Side-chain preferences of a minibinder against Drosophila C3G

The binder covers a largely helical surface of guanine nucleotide-releasing factor 2 (C3G) from Drosophila melanogaster. One part offers proline and leucine side chains beside a charged loop, while the other is rich in aromatic residues grouped around an arginine. The 93-residue minibinder meets both with its first two helices.

Target sequence: KSLEIAEQMTLLDAELFTKIEIPEVLLFAKDQCEEKSPNLNKFTEHFNKMSYWARSKILRLQDAKEREKHVNKFIKIMKHLRKMNNYNSYLALLSALDSGPIRRLEWQKGITEEVRSFCALIDSSSSFRAYRQALAETNPPCIPYIGLILQDLTFVHVGNQDYLSKGVINFSKRWQQYNIIDNMKRFKKCAYPFRRNERIIRFFDNFKDFMGEEEMWQISEKIKPR

Starting binder: SEAEDAKLILKFFLEIAKLFIRWARAKAEKGDLESAIRILESAIEWAKIALEIAEKALEELGDPEAKELIREAEELIKEAEKLIEELKREKEK

Each step is compared with the parent sequence, meaning the best design up to that point. All structures and effects on binding are computed estimates, plausible but unmeasured.

Step 1. Mutating isoleucine 9 to aspartate and phenylalanine 20 to leucine greatly lowers the binder's predicted affinity. In the parent's first helix, Ile9 rests against target Phe171, Arg174, Trp175 and Tyr178, and Phe20 against Pro23 and Leu26. The variant cannot be placed reliably. Burying a carboxylate among aromatic rings is a likely cost, although the mutations are not separated. Neither is kept.

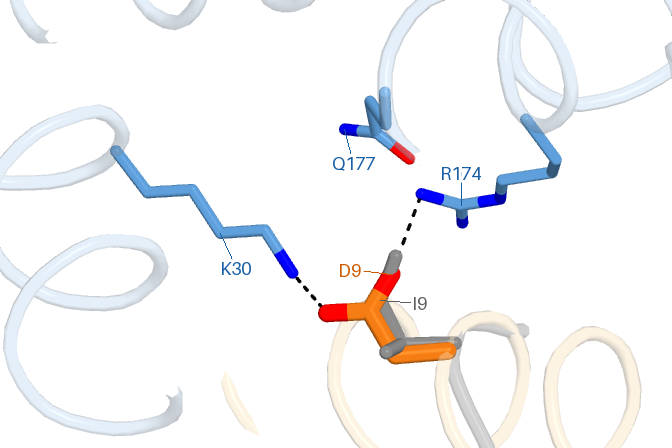
Isoleucine 9 to aspartate, parent superposed on variant, with target Lys30, Arg174 and Gln177; old side chains are gray, new ones orange and target residues blue. Throughout, dashed lines are the polar contacts of just the one model drawn; some don't hold up in repeat predictions, and the text doesn't count them.

Step 2. If the binder is given phenylalanine 13 to leucine and phenylalanine 20 to leucine, it is expected to bind far better. Leu13 still touches target Arg174, while Leu20 keeps Pro23 and exchanges Leu26 for Leu27. Neighbouring contacts shift too, with binder Phe12 reaching target Gln177 and binder Ile39 replacing Trp23 against target Leu27. The smaller hydrophobic side chains may together let the helices settle more closely. This variant becomes the parent sequence.

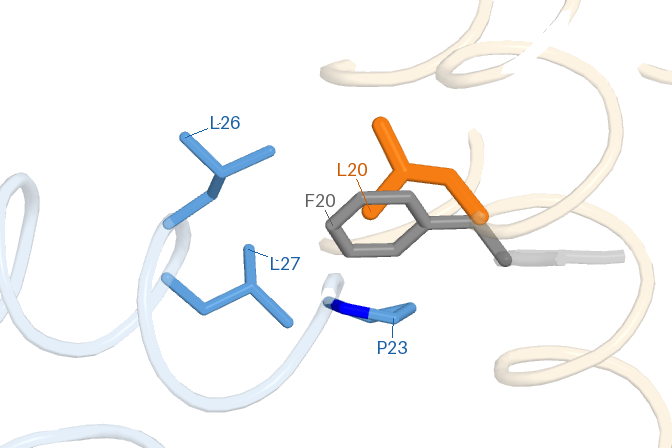
Phenylalanine 20 to leucine, with target Pro23, Leu26 and Leu27.

Step 3. Given lysine 27 to aspartate and tryptophan 46 to glutamate, the expected binding is diminished. Asp27 forms a salt bridge with target Lys36, which the lysine only grazed. On the second helix, Glu46 pairs with target Arg174 but gives up the tryptophan's packing against Leu26 and Gln177. The new charge pairs apparently fail to repay the lost nonpolar contact, and the parent stands.

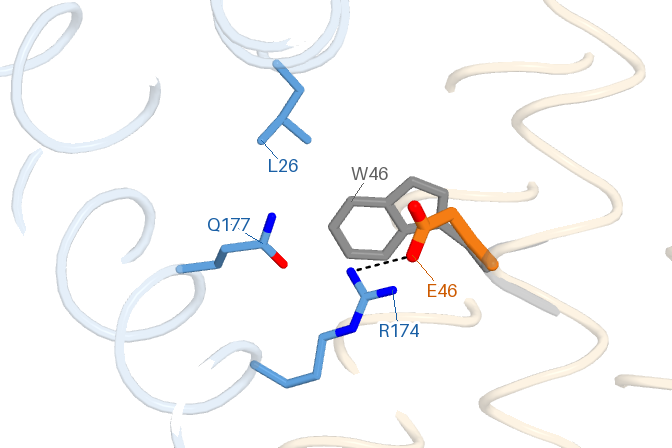
Tryptophan 46 to glutamate, with target Leu26, Arg174 and Gln177.

Step 4. Changing phenylalanine 12 to glutamine and tryptophan 23 to arginine yields a much looser predicted binder. Phe12 had covered target Gln177, Tyr178 and Ile181, and Trp23 had covered Glu21, Pro23, Glu24 and Pro38. The binder now sits differently: Gln12 touches target Arg174 and hydrogen bonds to Gln177, while Arg23 lies against Trp175. Losing a ring at each patch probably undermines the original arrangement. Both mutations are dropped.

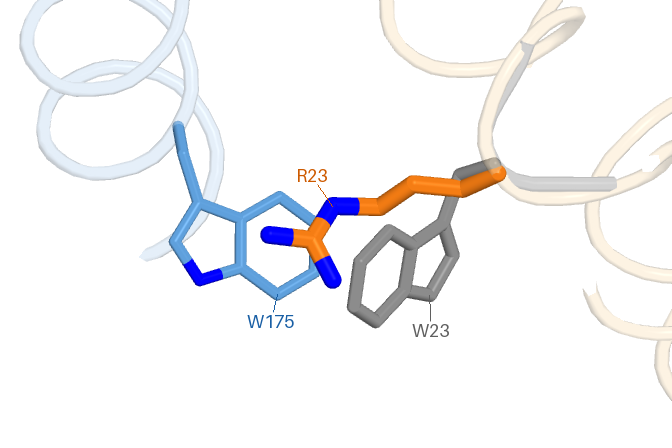
Tryptophan 23 to arginine, parent superposed on variant, with target Trp175.

Step 5. The modelled affinity conferred by leucine 20 to phenylalanine and tryptophan 46 to alanine trails far behind that of the parent sequence. No dependable complex emerges. Alanine is presumably too short to replace Trp46 against target Leu26 and Gln177, and phenylalanine may fit less well than leucine by Pro23 and Leu27. Their shares are unresolved, and the parent is retained.

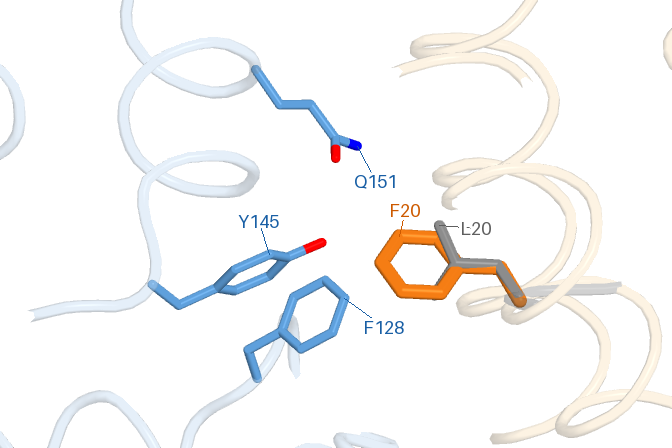
Leucine 20 to phenylalanine, parent superposed on variant, with target Phe128, Tyr145 and Gln151.

Step 6. Mutating aspartate 5 to phenylalanine and tryptophan 23 to tyrosine raises the predicted affinity. Asp5 touched only target Trp175, whereas Phe5 also reaches Phe171. Tyr23 retains target Glu21, Pro23 and Glu24, trades Pro38 for Leu27, and hydrogen bonds to the backbone of Lys36. Binder Leu8 also gains target Trp175 and Tyr178, while Ile9 loses the latter. The added aromatic packing, the hydrogen bond or both could be responsible. Both mutations are carried forward.

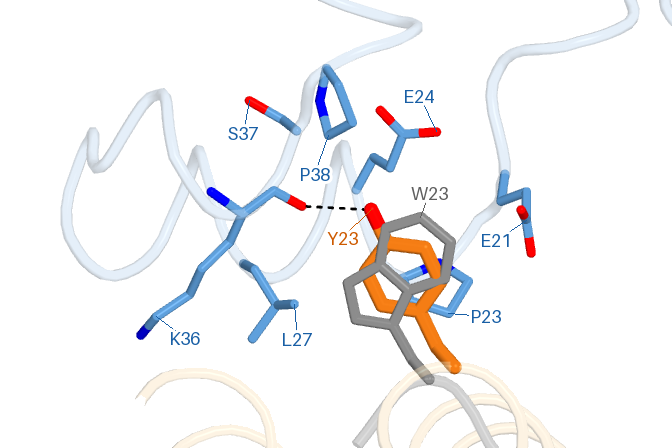
Tryptophan 23 to tyrosine, with target Glu21, Pro23, Glu24, Leu27, Lys36, Ser37 and Pro38.

Step 7. If tryptophan 46 is changed to arginine, the design is expected to bind far worse. Its position on the target becomes uncertain. This single mutation shows that Trp46 matters to the prediction, probably because a flexible, charged chain cannot cover target Leu26 and Gln177 as a broad indole does. Tryptophan stays.

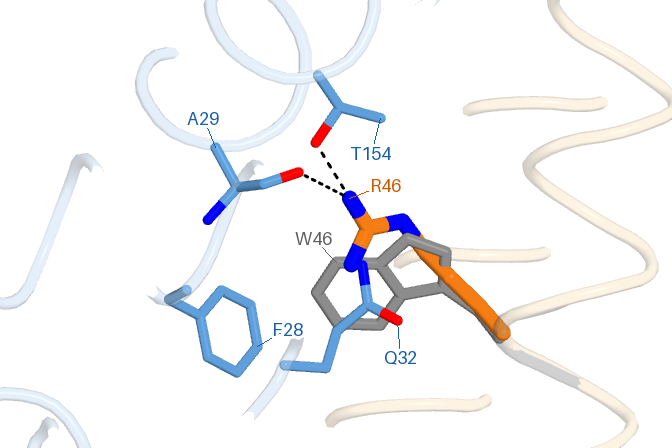
Tryptophan 46 to arginine, parent superposed on variant, with target Phe28, Ala29, Gln32 and Thr154.

Step 8. Given phenylalanine 12 to leucine, predicted binding is sharply diminished. The variant finds no well-defined placement. Leucine is still hydrophobic, so spanning target Gln177, Tyr178 and Ile181 seems to require the reach or flat face of the ring. The parent keeps Phe12.

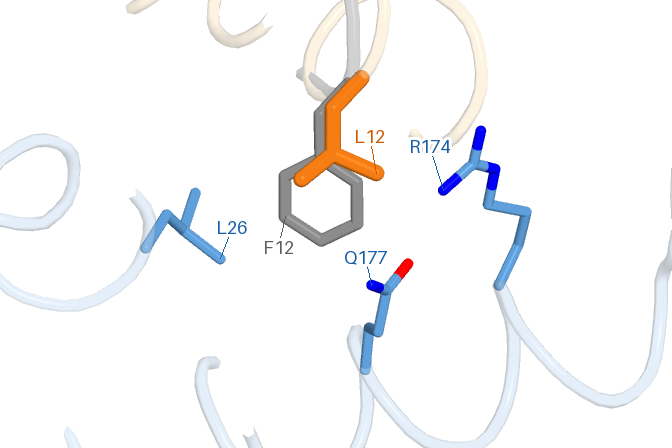
Phenylalanine 12 to leucine, parent superposed on variant, with target Leu26, Arg174 and Gln177.

Step 9. Phenylalanine 5 to methionine, isoleucine 16 to leucine and isoleucine 49 to aspartate, applied together, yield a far looser modelled binder. In the parent, Phe5 meets target Phe171 and Trp175, Ile16 meets Leu26, and Ile49 meets Asp162 and Ile169. The new contacts cannot be trusted. Repulsion between binder Asp49 and target Asp162 is one possible cause, though untested alone. None of the mutations is kept.

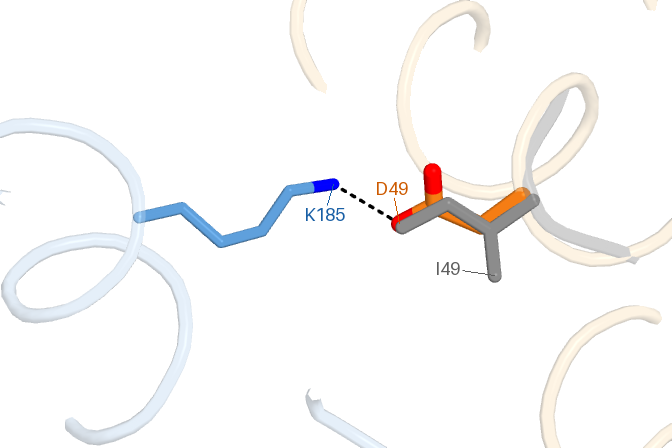
Isoleucine 49 to aspartate, parent superposed on variant, with target Lys185.

Step 10. The computed affinity conferred by phenylalanine 5 to methionine, leucine 8 to valine and arginine 38 to aspartate roughly equals that of the parent sequence. Met5 holds target Trp175 but loses Phe171, and Val8 preserves contact with Trp175 and Tyr178. Asp38 replaces a like charge near target Lys36 with a salt bridge. Gains and losses may cancel, or each may be small. The parent is unchanged.

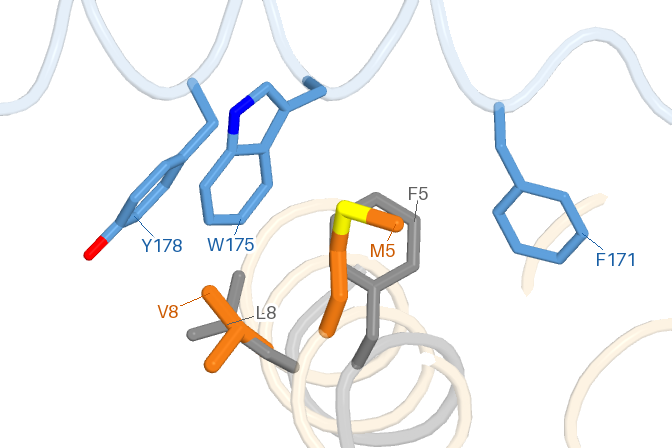
Leucine 8 to valine and phenylalanine 5 to methionine, with target Phe171, Trp175 and Tyr178.

Step 11. Introducing lysine 27 to tyrosine, arginine 38 to glutamate and serine 42 to tyrosine raises the predicted affinity. Tyr27 stays against target Lys36, though the hydrogen bond to the Glu35 backbone goes, and Glu38 both packs and forms a salt bridge with Lys36. Tyr42 lies across target Leu27 and Lys30, which serine scarcely reached. Better charge matching and fuller packing seem jointly to outweigh a cost at binder Glu45, which loses its salt bridge to target Lys30 and approaches Asp162. All three mutations enter the parent sequence.

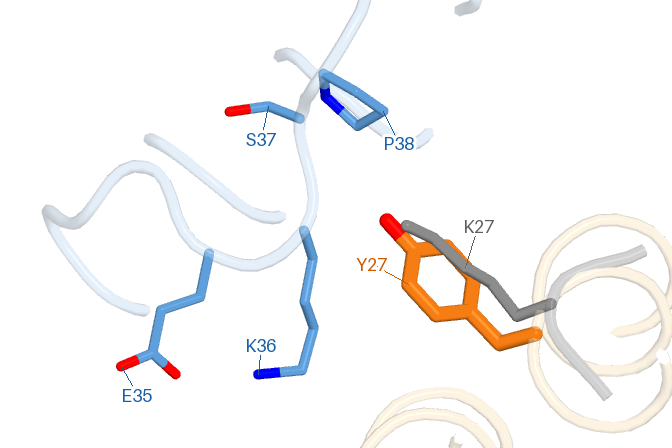
Lysine 27 to tyrosine, with target Glu35, Lys36, Ser37 and Pro38.

Step 12. If the binder receives phenylalanine 5 to methionine, isoleucine 16 to arginine and tyrosine 23 to aspartate, it is predicted to bind far worse. No credible arrangement results. In the parent's geometry, Arg16 would bring charge to target Leu26, and Asp23 would replace a well-packed ring with an acid beside Glu21 and Glu24. These seem likelier causes than Met5, which was tolerated in step 10. The variant is set aside.

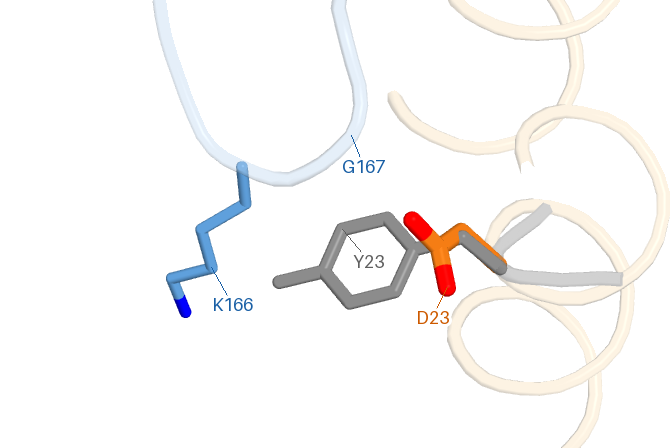
Tyrosine 23 to aspartate, parent superposed on variant, with target Lys166 and Gly167.

Step 13. Given leucine 8 to methionine, leucine 13 to tryptophan and isoleucine 16 to tryptophan, the expected binding is greatly diminished. The parent's Leu8 touches target Trp175 and Tyr178, Leu13 touches Arg174, and Ile16 touches Leu26. Two indoles on neighbouring turns may overfill the interface, but there is no reliable complex to confirm this. The parent stands.

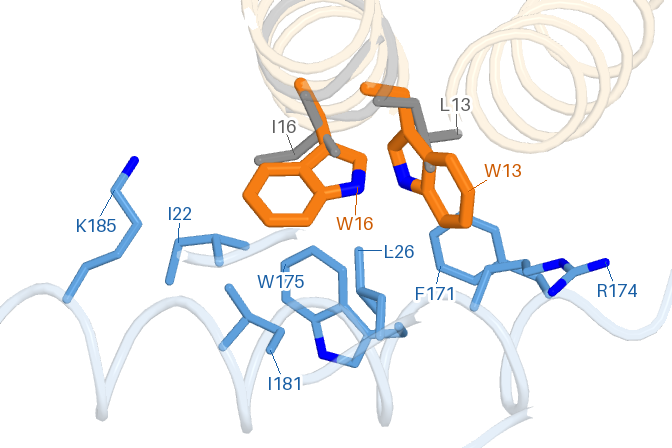
Isoleucine 16 and leucine 13 to tryptophan, parent superposed on variant, with target Ile22, Leu26, Phe171, Arg174, Trp175, Ile181 and Lys185.

Step 14. Changing isoleucine 9 to tyrosine, leucine 13 to glutamine and leucine 20 to tyrosine yields a much looser predicted binder. Tyr9 keeps target Phe171 and Arg174 but loses Trp175, Gln13 only brushes Arg174, and Tyr20 adds Leu26 to Pro23 and Leu27. Binder Phe5 leaves target Phe171, and Tyr27 and Glu38 lose their packing against target Lys36, suggesting that the larger rings unsettle both ends of the interface. The mutations are not kept.

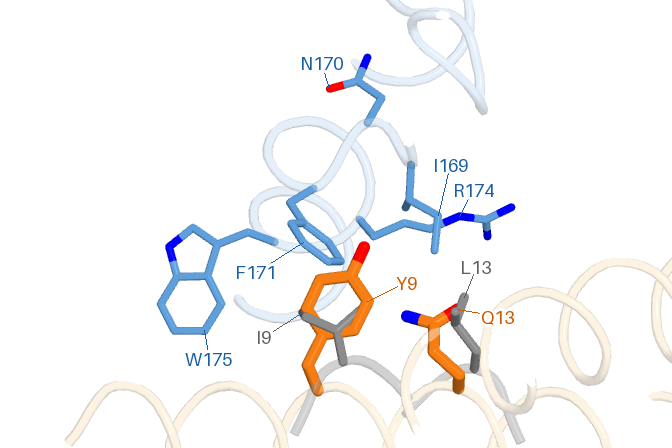
Isoleucine 9 to tyrosine and leucine 13 to glutamine, with target Ile169, Asn170, Phe171, Arg174 and Trp175.

The highest-ranked design combines the mutations of steps 2, 6 and 11. Its interface is confidently modelled, and it is predicted to bind far better than the starting binder.

Final sequence: SEAEFAKLILKFLLEIAKLLIRYARAYAEKGDLESAIEILEYAIEWAKIALEIAEKALEELGDPEAKELIREAEELIKEAEKLIEELKREKEK

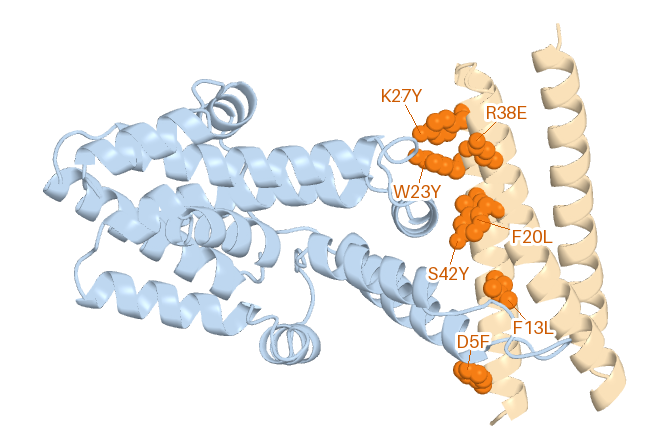
The final complex, with the target pale blue, the binder pale orange and side chains that differ from the start as orange spheres.

The predictions favor a hydrophobic binder face with aromatic anchors. The clearest evidence is for Phe12, against target Gln177, Tyr178 and Ile181, and Trp46, against Leu26 and Gln177, since each is tested alone. Grouped mutations support compact aliphatic residues at binder positions 9, 13, 16, 20 and 49, a nonpolar residue at 5 beside target Trp175, and a tyrosine at 23 that both packs and hydrogen bonds. Around target Leu27, Lys30 and Lys36, they favor Tyr27, Glu38 and Tyr42 as a set. They disfavor shrinking the anchors, crowding the aliphatic positions with large rings, and placing charge on the hydrophobic face, even where a salt bridge results.